Shaping a minibinder against a bacterial replication initiator protein

A tryptophan in a loop is the landmark of this site on the bacterial Replication initiator A N-terminal domain-containing protein. A tyrosine, an isoleucine and a proline offer further nonpolar surface, while neighboring helices supply charged side chains.

The target sequence is: MTDYMTTTTELPPYFFFPWFLLDMGLTLTAKLAYALLLDRARLSQLNGWTDEAGRVYIIFPIEKIAEMLGKSMTTAKNVLAELEAAGLIERKRQQFSKPNHIYVKLPDGQKFSRP

The starting binder, a helical protein of 94 residues, is: NEVLDFLASGNLSLKKEEEALKYLRGLSDEKKEEIIERVASVLDKHGEDAKLIARTLRKAKNLDIFLEQILDIVMAYEDIREELAKEVIDVVEQ

Folding the sequences together gives this model.
């Protein structure tokens, strides 16, 4: 069931899609994945989920990323690699399969102030 | 129950995860804390990255949020998934 938005409508749960993503040379899938990862990192931030250096990190199964995106496991792995190559995430390397710690990174704040 | 359906199947269905999480969030705080500690104790045995996760779990400020992260951890640690899942299931079945 759907209904019209009115002046009193409370918005359903949502997550941020930062404006800087629109201008980046990333696939649409990678932009969506970053926004989903950023949302998880926000929960970690609020709950003090940090490493010893105070950096926020997340644990997010790659299979879950693939399912949320409606994509294959291969696509999810490629998207994470794309984000890492762009400097938007850092993954702690593991000998075994799935990343354990994902650090979500944001562009330098000075970029937000430059035209 | 919904936790067994999710964890025993090895299936990462978002709907099944939500149902399992609802079940876990209905448990007493004592059982929630036991789940967290049992998972952390397994992680302590499986390397420095896992030990960091265990330390974070033991600092839990909101048990219900950490239960979702517990399910994500169990599914993310493919090589020890069965050991982790067993600890969660054992508490659920008490």
């Amino acid at each position: 069931m759907t209904d019209y938005m009115t002046t009193t409508t409370e918005l359903p749960p949502y997550f941020f899609f930062p404006w800087f993503l629109l201008d980046m040379g990333l696939t649409l899938t990678a932009k969506l994945a970053y926004a989903l990862l950023l949302d998880r990192a926000r929960l970690s931030q609020l709950n003090g989920w940090t490493d010893e250096a105070g950096r926020v990190y997340i644990i997010f199964p790659i299979e879950k990323i693939a399912e949320m995106l409606g994509k294959s496991m291969t696509t999810a792995k490629n998207v994470l690699a794309e984000l890492e190559a762009a400097g938007l995430i850092e993954r702690k390397r593991q000998q075994f399969s799935k990343p354990n710690h994902i650090y979500v990174k944001l562009p330098d704040g000075q970029k937000f102030s430059r035209p | 129950n919904e936790v067994l359906d999710f964890l025993a199947s090895g299936n990462l269905s978002l709907k099944k995860e939500e149902e399992a999480l609802k079940y876990l969030r209905g448990l007493s705080d004592e059982k929630k804390e036991e789940i967290i500690e049992r998972v952390a104790s397994v992680l302590d045995k499986h390397g420095e990255d896992a030990k960091l996760i265990a330390r974070t779990l033991r600092k839990a400020k909101n048990l219900d949020i950490f239960l979702e992260q517990i399910l994500d951890i169990v599914m993310a640690y493919e090589d020890i998934r069965e050991e982790l899942a067993k600890e969660v299931i054992d508490v659920v079945e008490q």

All structures and binding outcomes described here are computer predictions, not measurements.

At the start, the binder's fourth helix lies against target W49, Y57 and I59. Its fifth helix also covers W49 and reaches target P61, R40 and K64, while binder positions 12 to 17 meet the target helix carrying E63 to M68. Each variant is made from the best design so far and compared with it, and its swaps carry forward only if predicted binding improves.

Swapping L to K at position 14 and I to K at position 73 causes a large predicted loss. Binder L14 lies against target K64, E67 and M68, and binder I73 against target W49 and I59. The variant has no reliable bound structure. A charge placed against the tryptophan and isoleucine is a plausible cause, although the swaps are not tested separately.

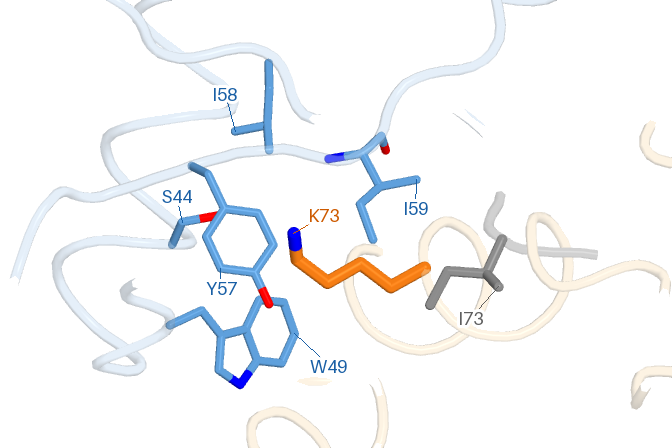
I to K at position 73, with the old side chain in gray, the new one in orange, and target residues including W49, Y57 and I59 in blue. These views use one predicted model apiece and draw its polar contacts as dashes; the discussion ignores those that don't recur across predictions.

With S to F at position 13 and M to Y at position 75, predicted binding is essentially unchanged. Position 13 only grazes target E67 with either side chain, and the tyrosine rests on target P61 as the methionine does. Neither ring finds a new partner.

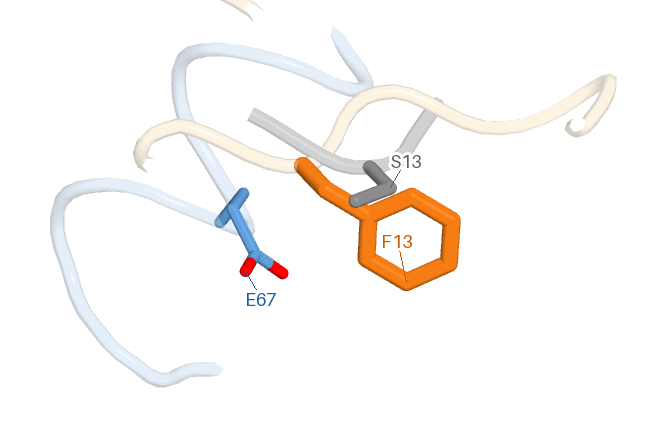
S to F at position 13, beside target E67.

The swap of E to L at position 78 is predicted to be harmful. Binder E78 sits in a loop and merely brushes target S97, and the leucine variant cannot be placed on the target with confidence. So faint a contact does not explain the loss.

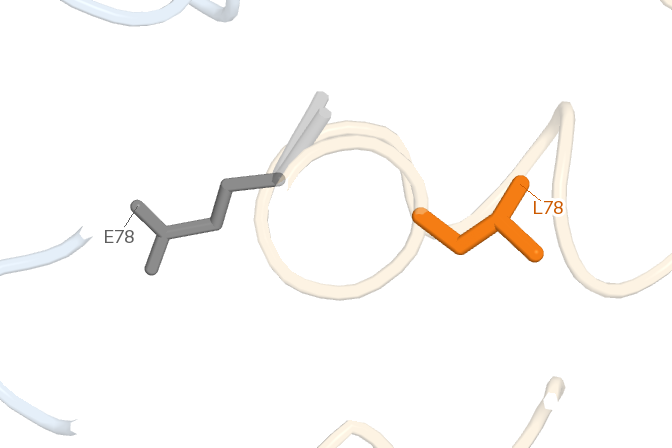
E to L at position 78, with the old binder laid onto the new pose and no target residue near enough to draw.

Changing I to H at position 53 and R to Y at position 55 leaves predicted affinity about level. Binder H53 keeps the isoleucine's contacts with target I59 and H101, adds W49 and Y57, and hydrogen bonds to Y57. Binder Y55 gives up the arginine's salt bridge to target E52. The effects may cancel, or both may be small.

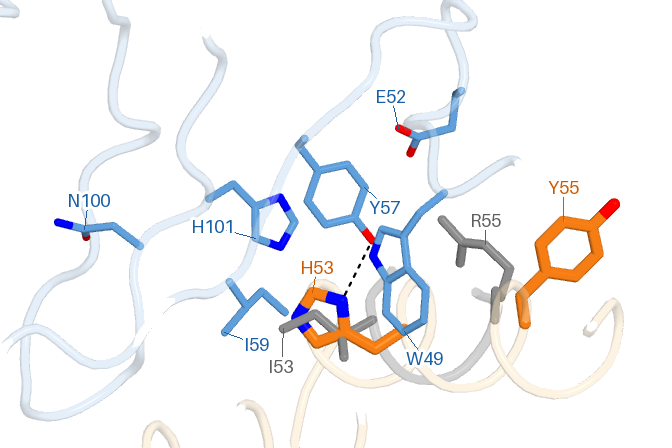
I to H at position 53 and R to Y at position 55, with target W49, E52, Y57, I59 and H101.

The variant with R to H at position 55 and D to V at position 72 is a poorer predicted binder. Binder D72 forms salt bridges with target R40 and K64 while touching P61, and valine cannot pair with either charge. That probably matters more than the bridge from binder R55 to target E52, but no dependable complex is available to inspect.

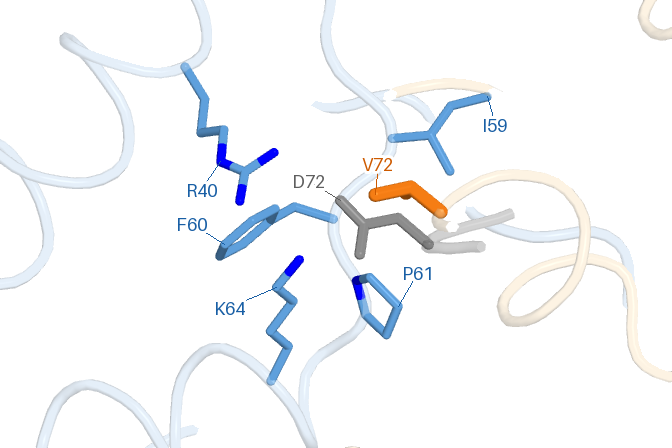
D to V at position 72, among target R40, P61 and K64.

Predicted affinity is lower after E to R at position 17. The glutamate, on the binder's second helix, pairs with target K64. The arginine variant's placement is uncertain, but reversing the charge would be expected to turn attraction into repulsion.

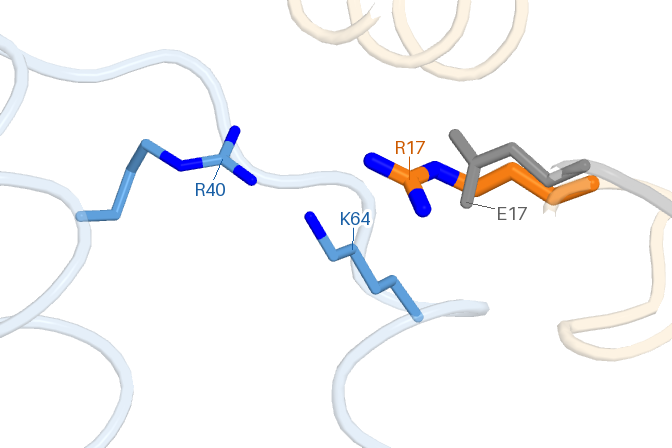
E to R at position 17, with target R40 and K64.

Together, L to T at position 14 and R to A at position 55 are predicted to be harmless. Threonine only skims target E67 and M68, where leucine packs, and alanine cannot reach target E52. Elsewhere, binder D49 and E68 lose their salt bridges to target K92 and K64, respectively. These contacts appear dispensable in this setting.

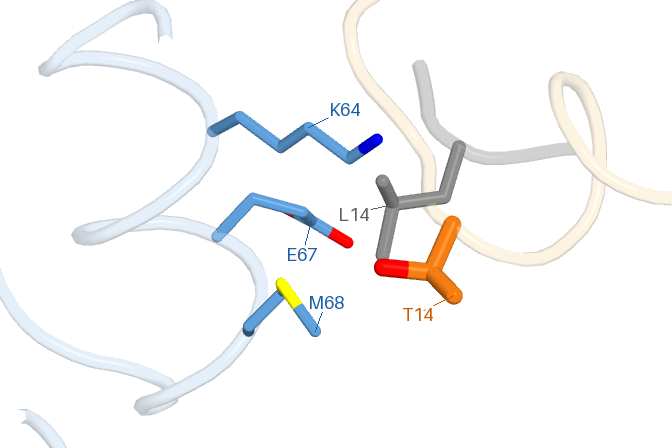
L to T at position 14, facing target K64, E67 and M68.

A swap of K to R at position 61 makes no real difference to predicted binding. This binder loop residue keeps its charge and has no lasting contact with the target in either form.

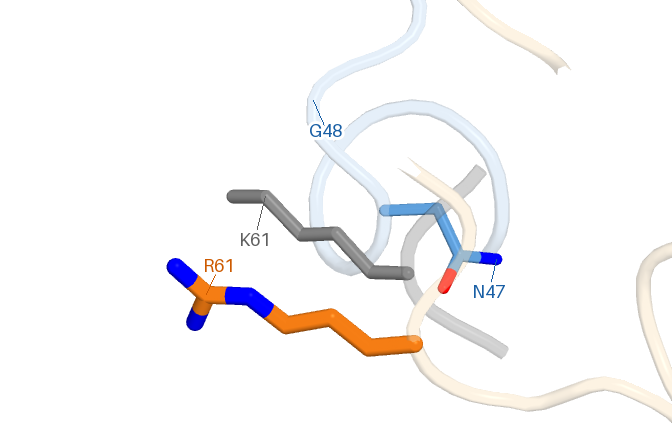
K to R at position 61, near target N47 and G48.

Combining R to K at position 55 with I to E at position 73 reduces predicted binding. No trustworthy bound arrangement emerges. Since the bridge from position 55 to target E52 seems expendable, suspicion falls on the carboxylate, which replaces nonpolar contact with target W49 and I59. Charges of both signs at position 73 now accompany predicted losses.

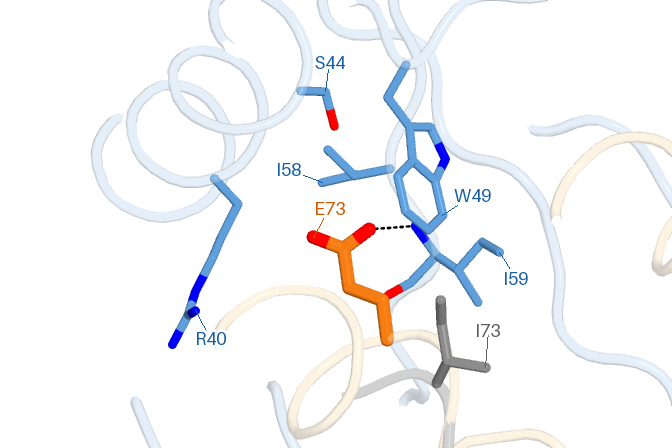
I to E at position 73, with the old binder laid onto the new pose, beside target R40, W49 and I59.

Predicted binding holds steady with S to R at position 13 and Y to R at position 77. Binder R13, like the serine, scarcely meets target E67. Binder R77 reaches target N100 where the tyrosine has no stable partner, but this extra loop contact brings no evident benefit.

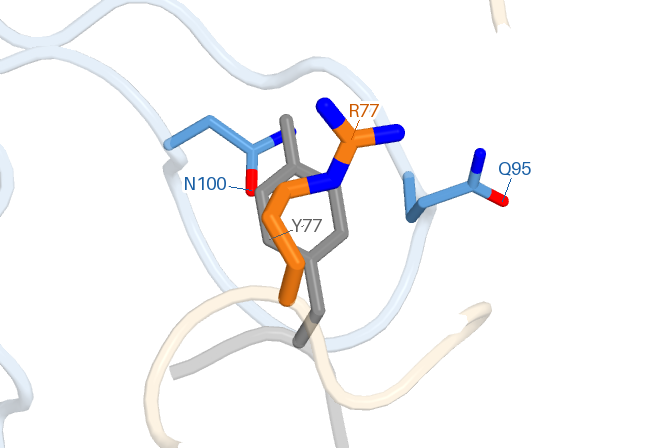
Y to R at position 77, with target Q95 and N100.

The swap of Q to R at position 69 gives a predicted gain and is carried forward. The glutamine lies against target W49. Arginine keeps that contact, packs against target S44, and hydrogen bonds to both S44 and the backbone of target R40. Its long side chain ends in a flat group rich in hydrogen bond donors, well suited to an aromatic ring with oxygen atoms nearby. The new bonds apparently outweigh the closeness of R40's positive charge and the lost bridge from binder E68 to target K64.

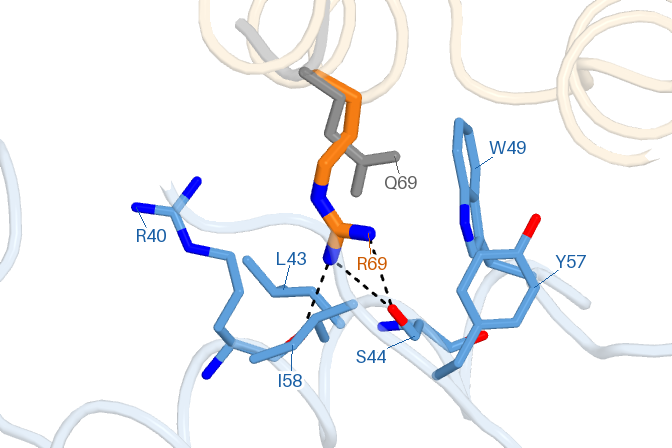
Q to R at position 69, with target R40, S44 and W49.

On this new background, D to E at position 72 is predicted to be harmful. The aspartate bridges target R40 and K64 next to P61, whereas the glutamate variant has no well-defined binding position. Because the charge is the same, the result suggests that there is little room for an extra methylene group.

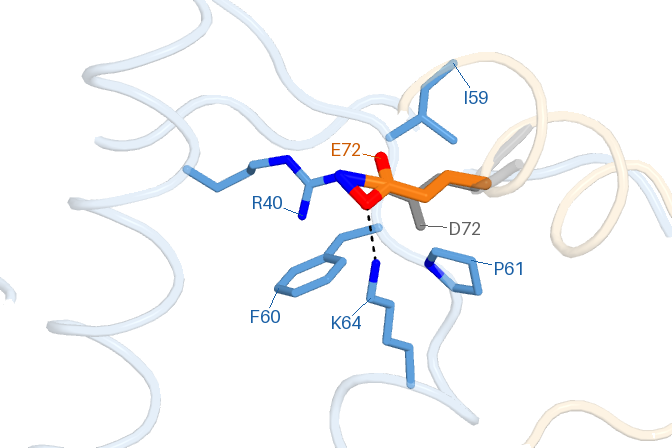
D to E at position 72, among target R40, P61 and K64.

Swapping D to T at position 49 and E to S at position 78 lowers predicted affinity. Threonine stays against target Q94 and H101 and hydrogen bonds to Q94, but loses the salt bridge to K92. Serine, like glutamate, hardly touches target S97. Either swap could be responsible: the K92 bridge disappears harmlessly in an earlier variant, and both variants that replace binder E78 show predicted losses.

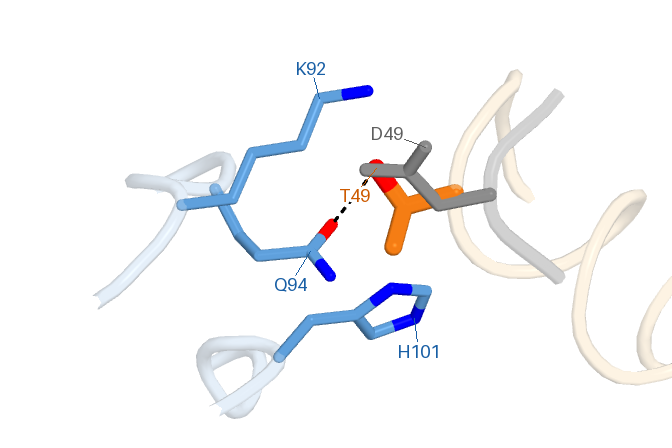
D to T at position 49, with target K92, Q94 and H101.

The variant with E to D at position 17 is a poorer predicted binder. The salt bridge to target K64 survives, but binder E78 comes close to the like-charged target E63, and binder I65 leaves target N47. Perhaps the shorter acid holds its partner only at the cost of a shift elsewhere.

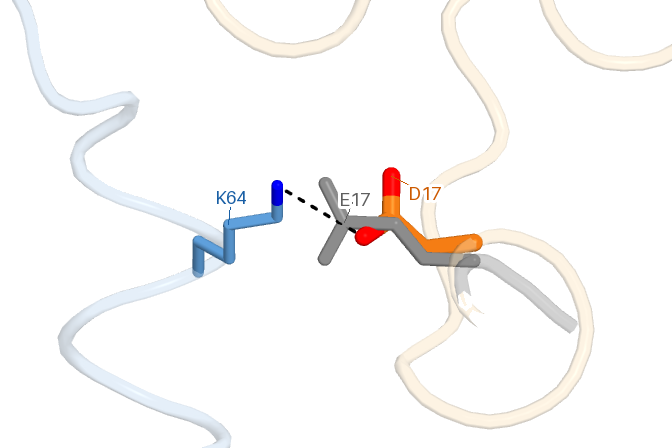
E to D at position 17, beside target K64.

With I to V at position 53 and T to H at position 56, predicted binding is improved, and both swaps are kept. Valine remains on target W49 and I59 and trades H101 for Y57. Where threonine touches only target W49, histidine spreads across W49, T50 and Y57 and hydrogen bonds to Y57. A ring that can both pack and hydrogen bond seems to suit this partly polar surface, though the credit cannot be divided between the swaps. The gain comes despite lost contacts, including the bridge from binder R55 to target E52.

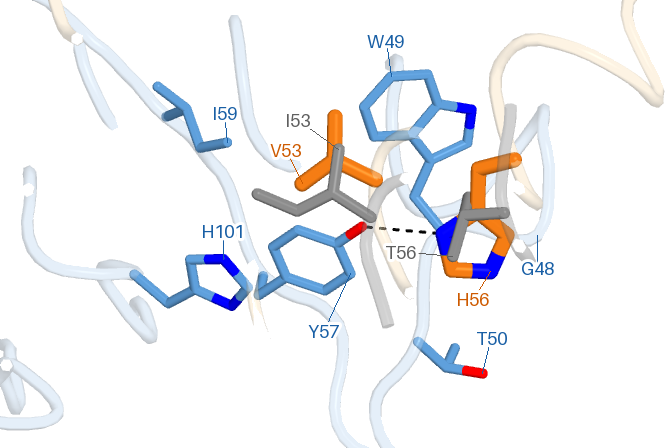
I to V at position 53 and T to H at position 56, with target W49, T50, Y57 and I59.

A predicted loss follows L to Y at position 14 and H to N at position 56. Tyrosine keeps target M68 and makes a backbone hydrogen bond to E67, but gives up leucine's packing against K64 and E67. Asparagine still touches target W49 and hydrogen bonds to Y57 and the T50 backbone, yet no longer packs against T50 or Y57. At one or both positions, hydrogen bonds seem a poor exchange for close packing.

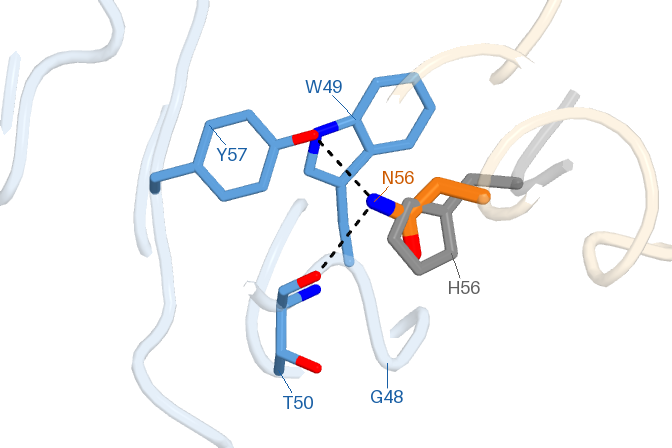
H to N at position 56, with target G48, W49, T50 and Y57.

Changing L to V at position 52 and Y to D at position 77 makes predicted affinity far lower. In the best design so far, binder L52 rests on target Y57, and binder Y77 now rests on target P99. The variant yields no credible complex. Valine may fall short of Y57, and aspartate is a poor substitute for a ring against proline, but their separate effects are unknown.

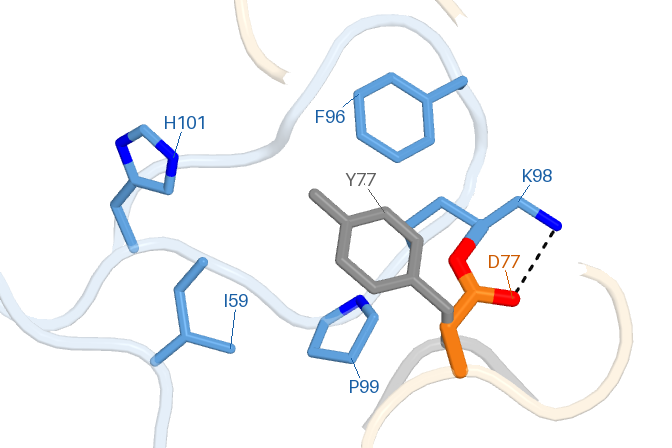
Y to D at position 77, near target F96, K98 and P99.

The pair L to Y at position 12 and F to A at position 66 is predicted to be helpful and joins the best design so far. Tyrosine keeps leucine's contacts with target E63 and K64 and exchanges E67 for P61, a natural partner for an aromatic ring. Alanine gives up phenylalanine's contacts with target N47 and W49, and binder H46 gains a backbone hydrogen bond to target K98. The benefit could come from the new ring, from reduced bulk letting the binder settle, or from both.

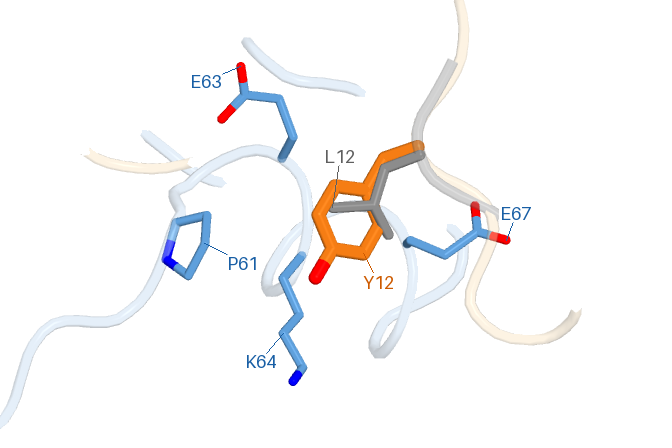
L to Y at position 12, with target P61, E63, K64 and E67.

Predicted binding is reduced by Y to W at position 12. Tryptophan holds target E63 and K64 but loses P61, and the bond from binder H46 to target K98 disappears. New polar links from binder L14 to target E67 and from binder D79 to target K98 evidently do not compensate. The larger ring may fit less well beside the proline.

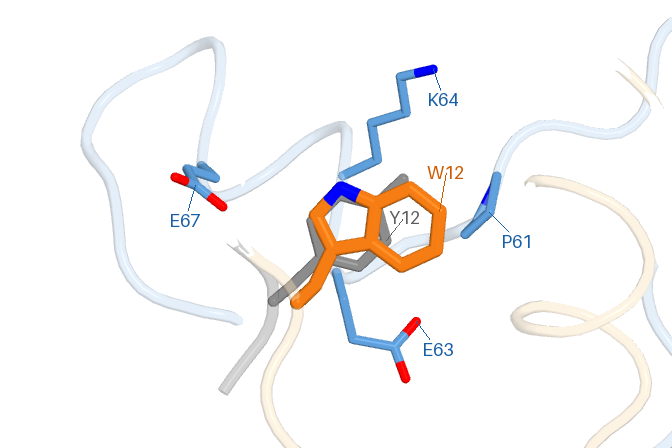
Y to W at position 12, with target P61, E63, K64 and E67.

The best design overall carries L to Y at position 12, I to V at position 53, T to H at position 56, F to A at position 66 and Q to R at position 69. It is a far better predicted binder than the start, and its interface is modelled with confidence.

Its sequence is: NEVLDFLASGNYSLKKEEEALKYLRGLSDEKKEEIIERVASVLDKHGEDAKLVARHLRKAKNLDIALERILDIVMAYEDIREELAKEVIDVVEQ

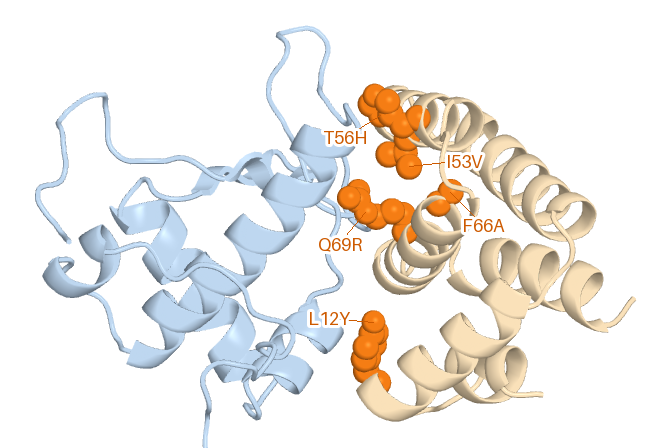
The whole final complex, with the target in pale blue, the binder in pale orange and the side chains that differ from the start as orange spheres.

The predictions favor a binder that covers target W49, Y57 and I59 with nonpolar side chains, here L52, V53 and L57, supported by residues that both pack and hydrogen bond: binder H56 toward target Y57, and binder R69 across target W49 to S44. Of the retained swaps, only R69 shows its benefit alone. Target R40 and K64 call for acids of a particular length, aspartate at binder position 72 and glutamate at 17, with binder E68 also pairing with R40. Beside target P61, the preferred residue at position 12 is tyrosine, accompanied by alanine at 66.

Binder positions 13, 55 and 61 appear tolerant. The predictions argue against reversing or shortening the acid at 17, lengthening the one at 72, enlarging the ring at 12 or putting leucine at 78. Less certainly, because the evidence comes from paired swaps, they also disfavor a charge at 73, asparagine at 56, and valine at 52 together with aspartate at 77.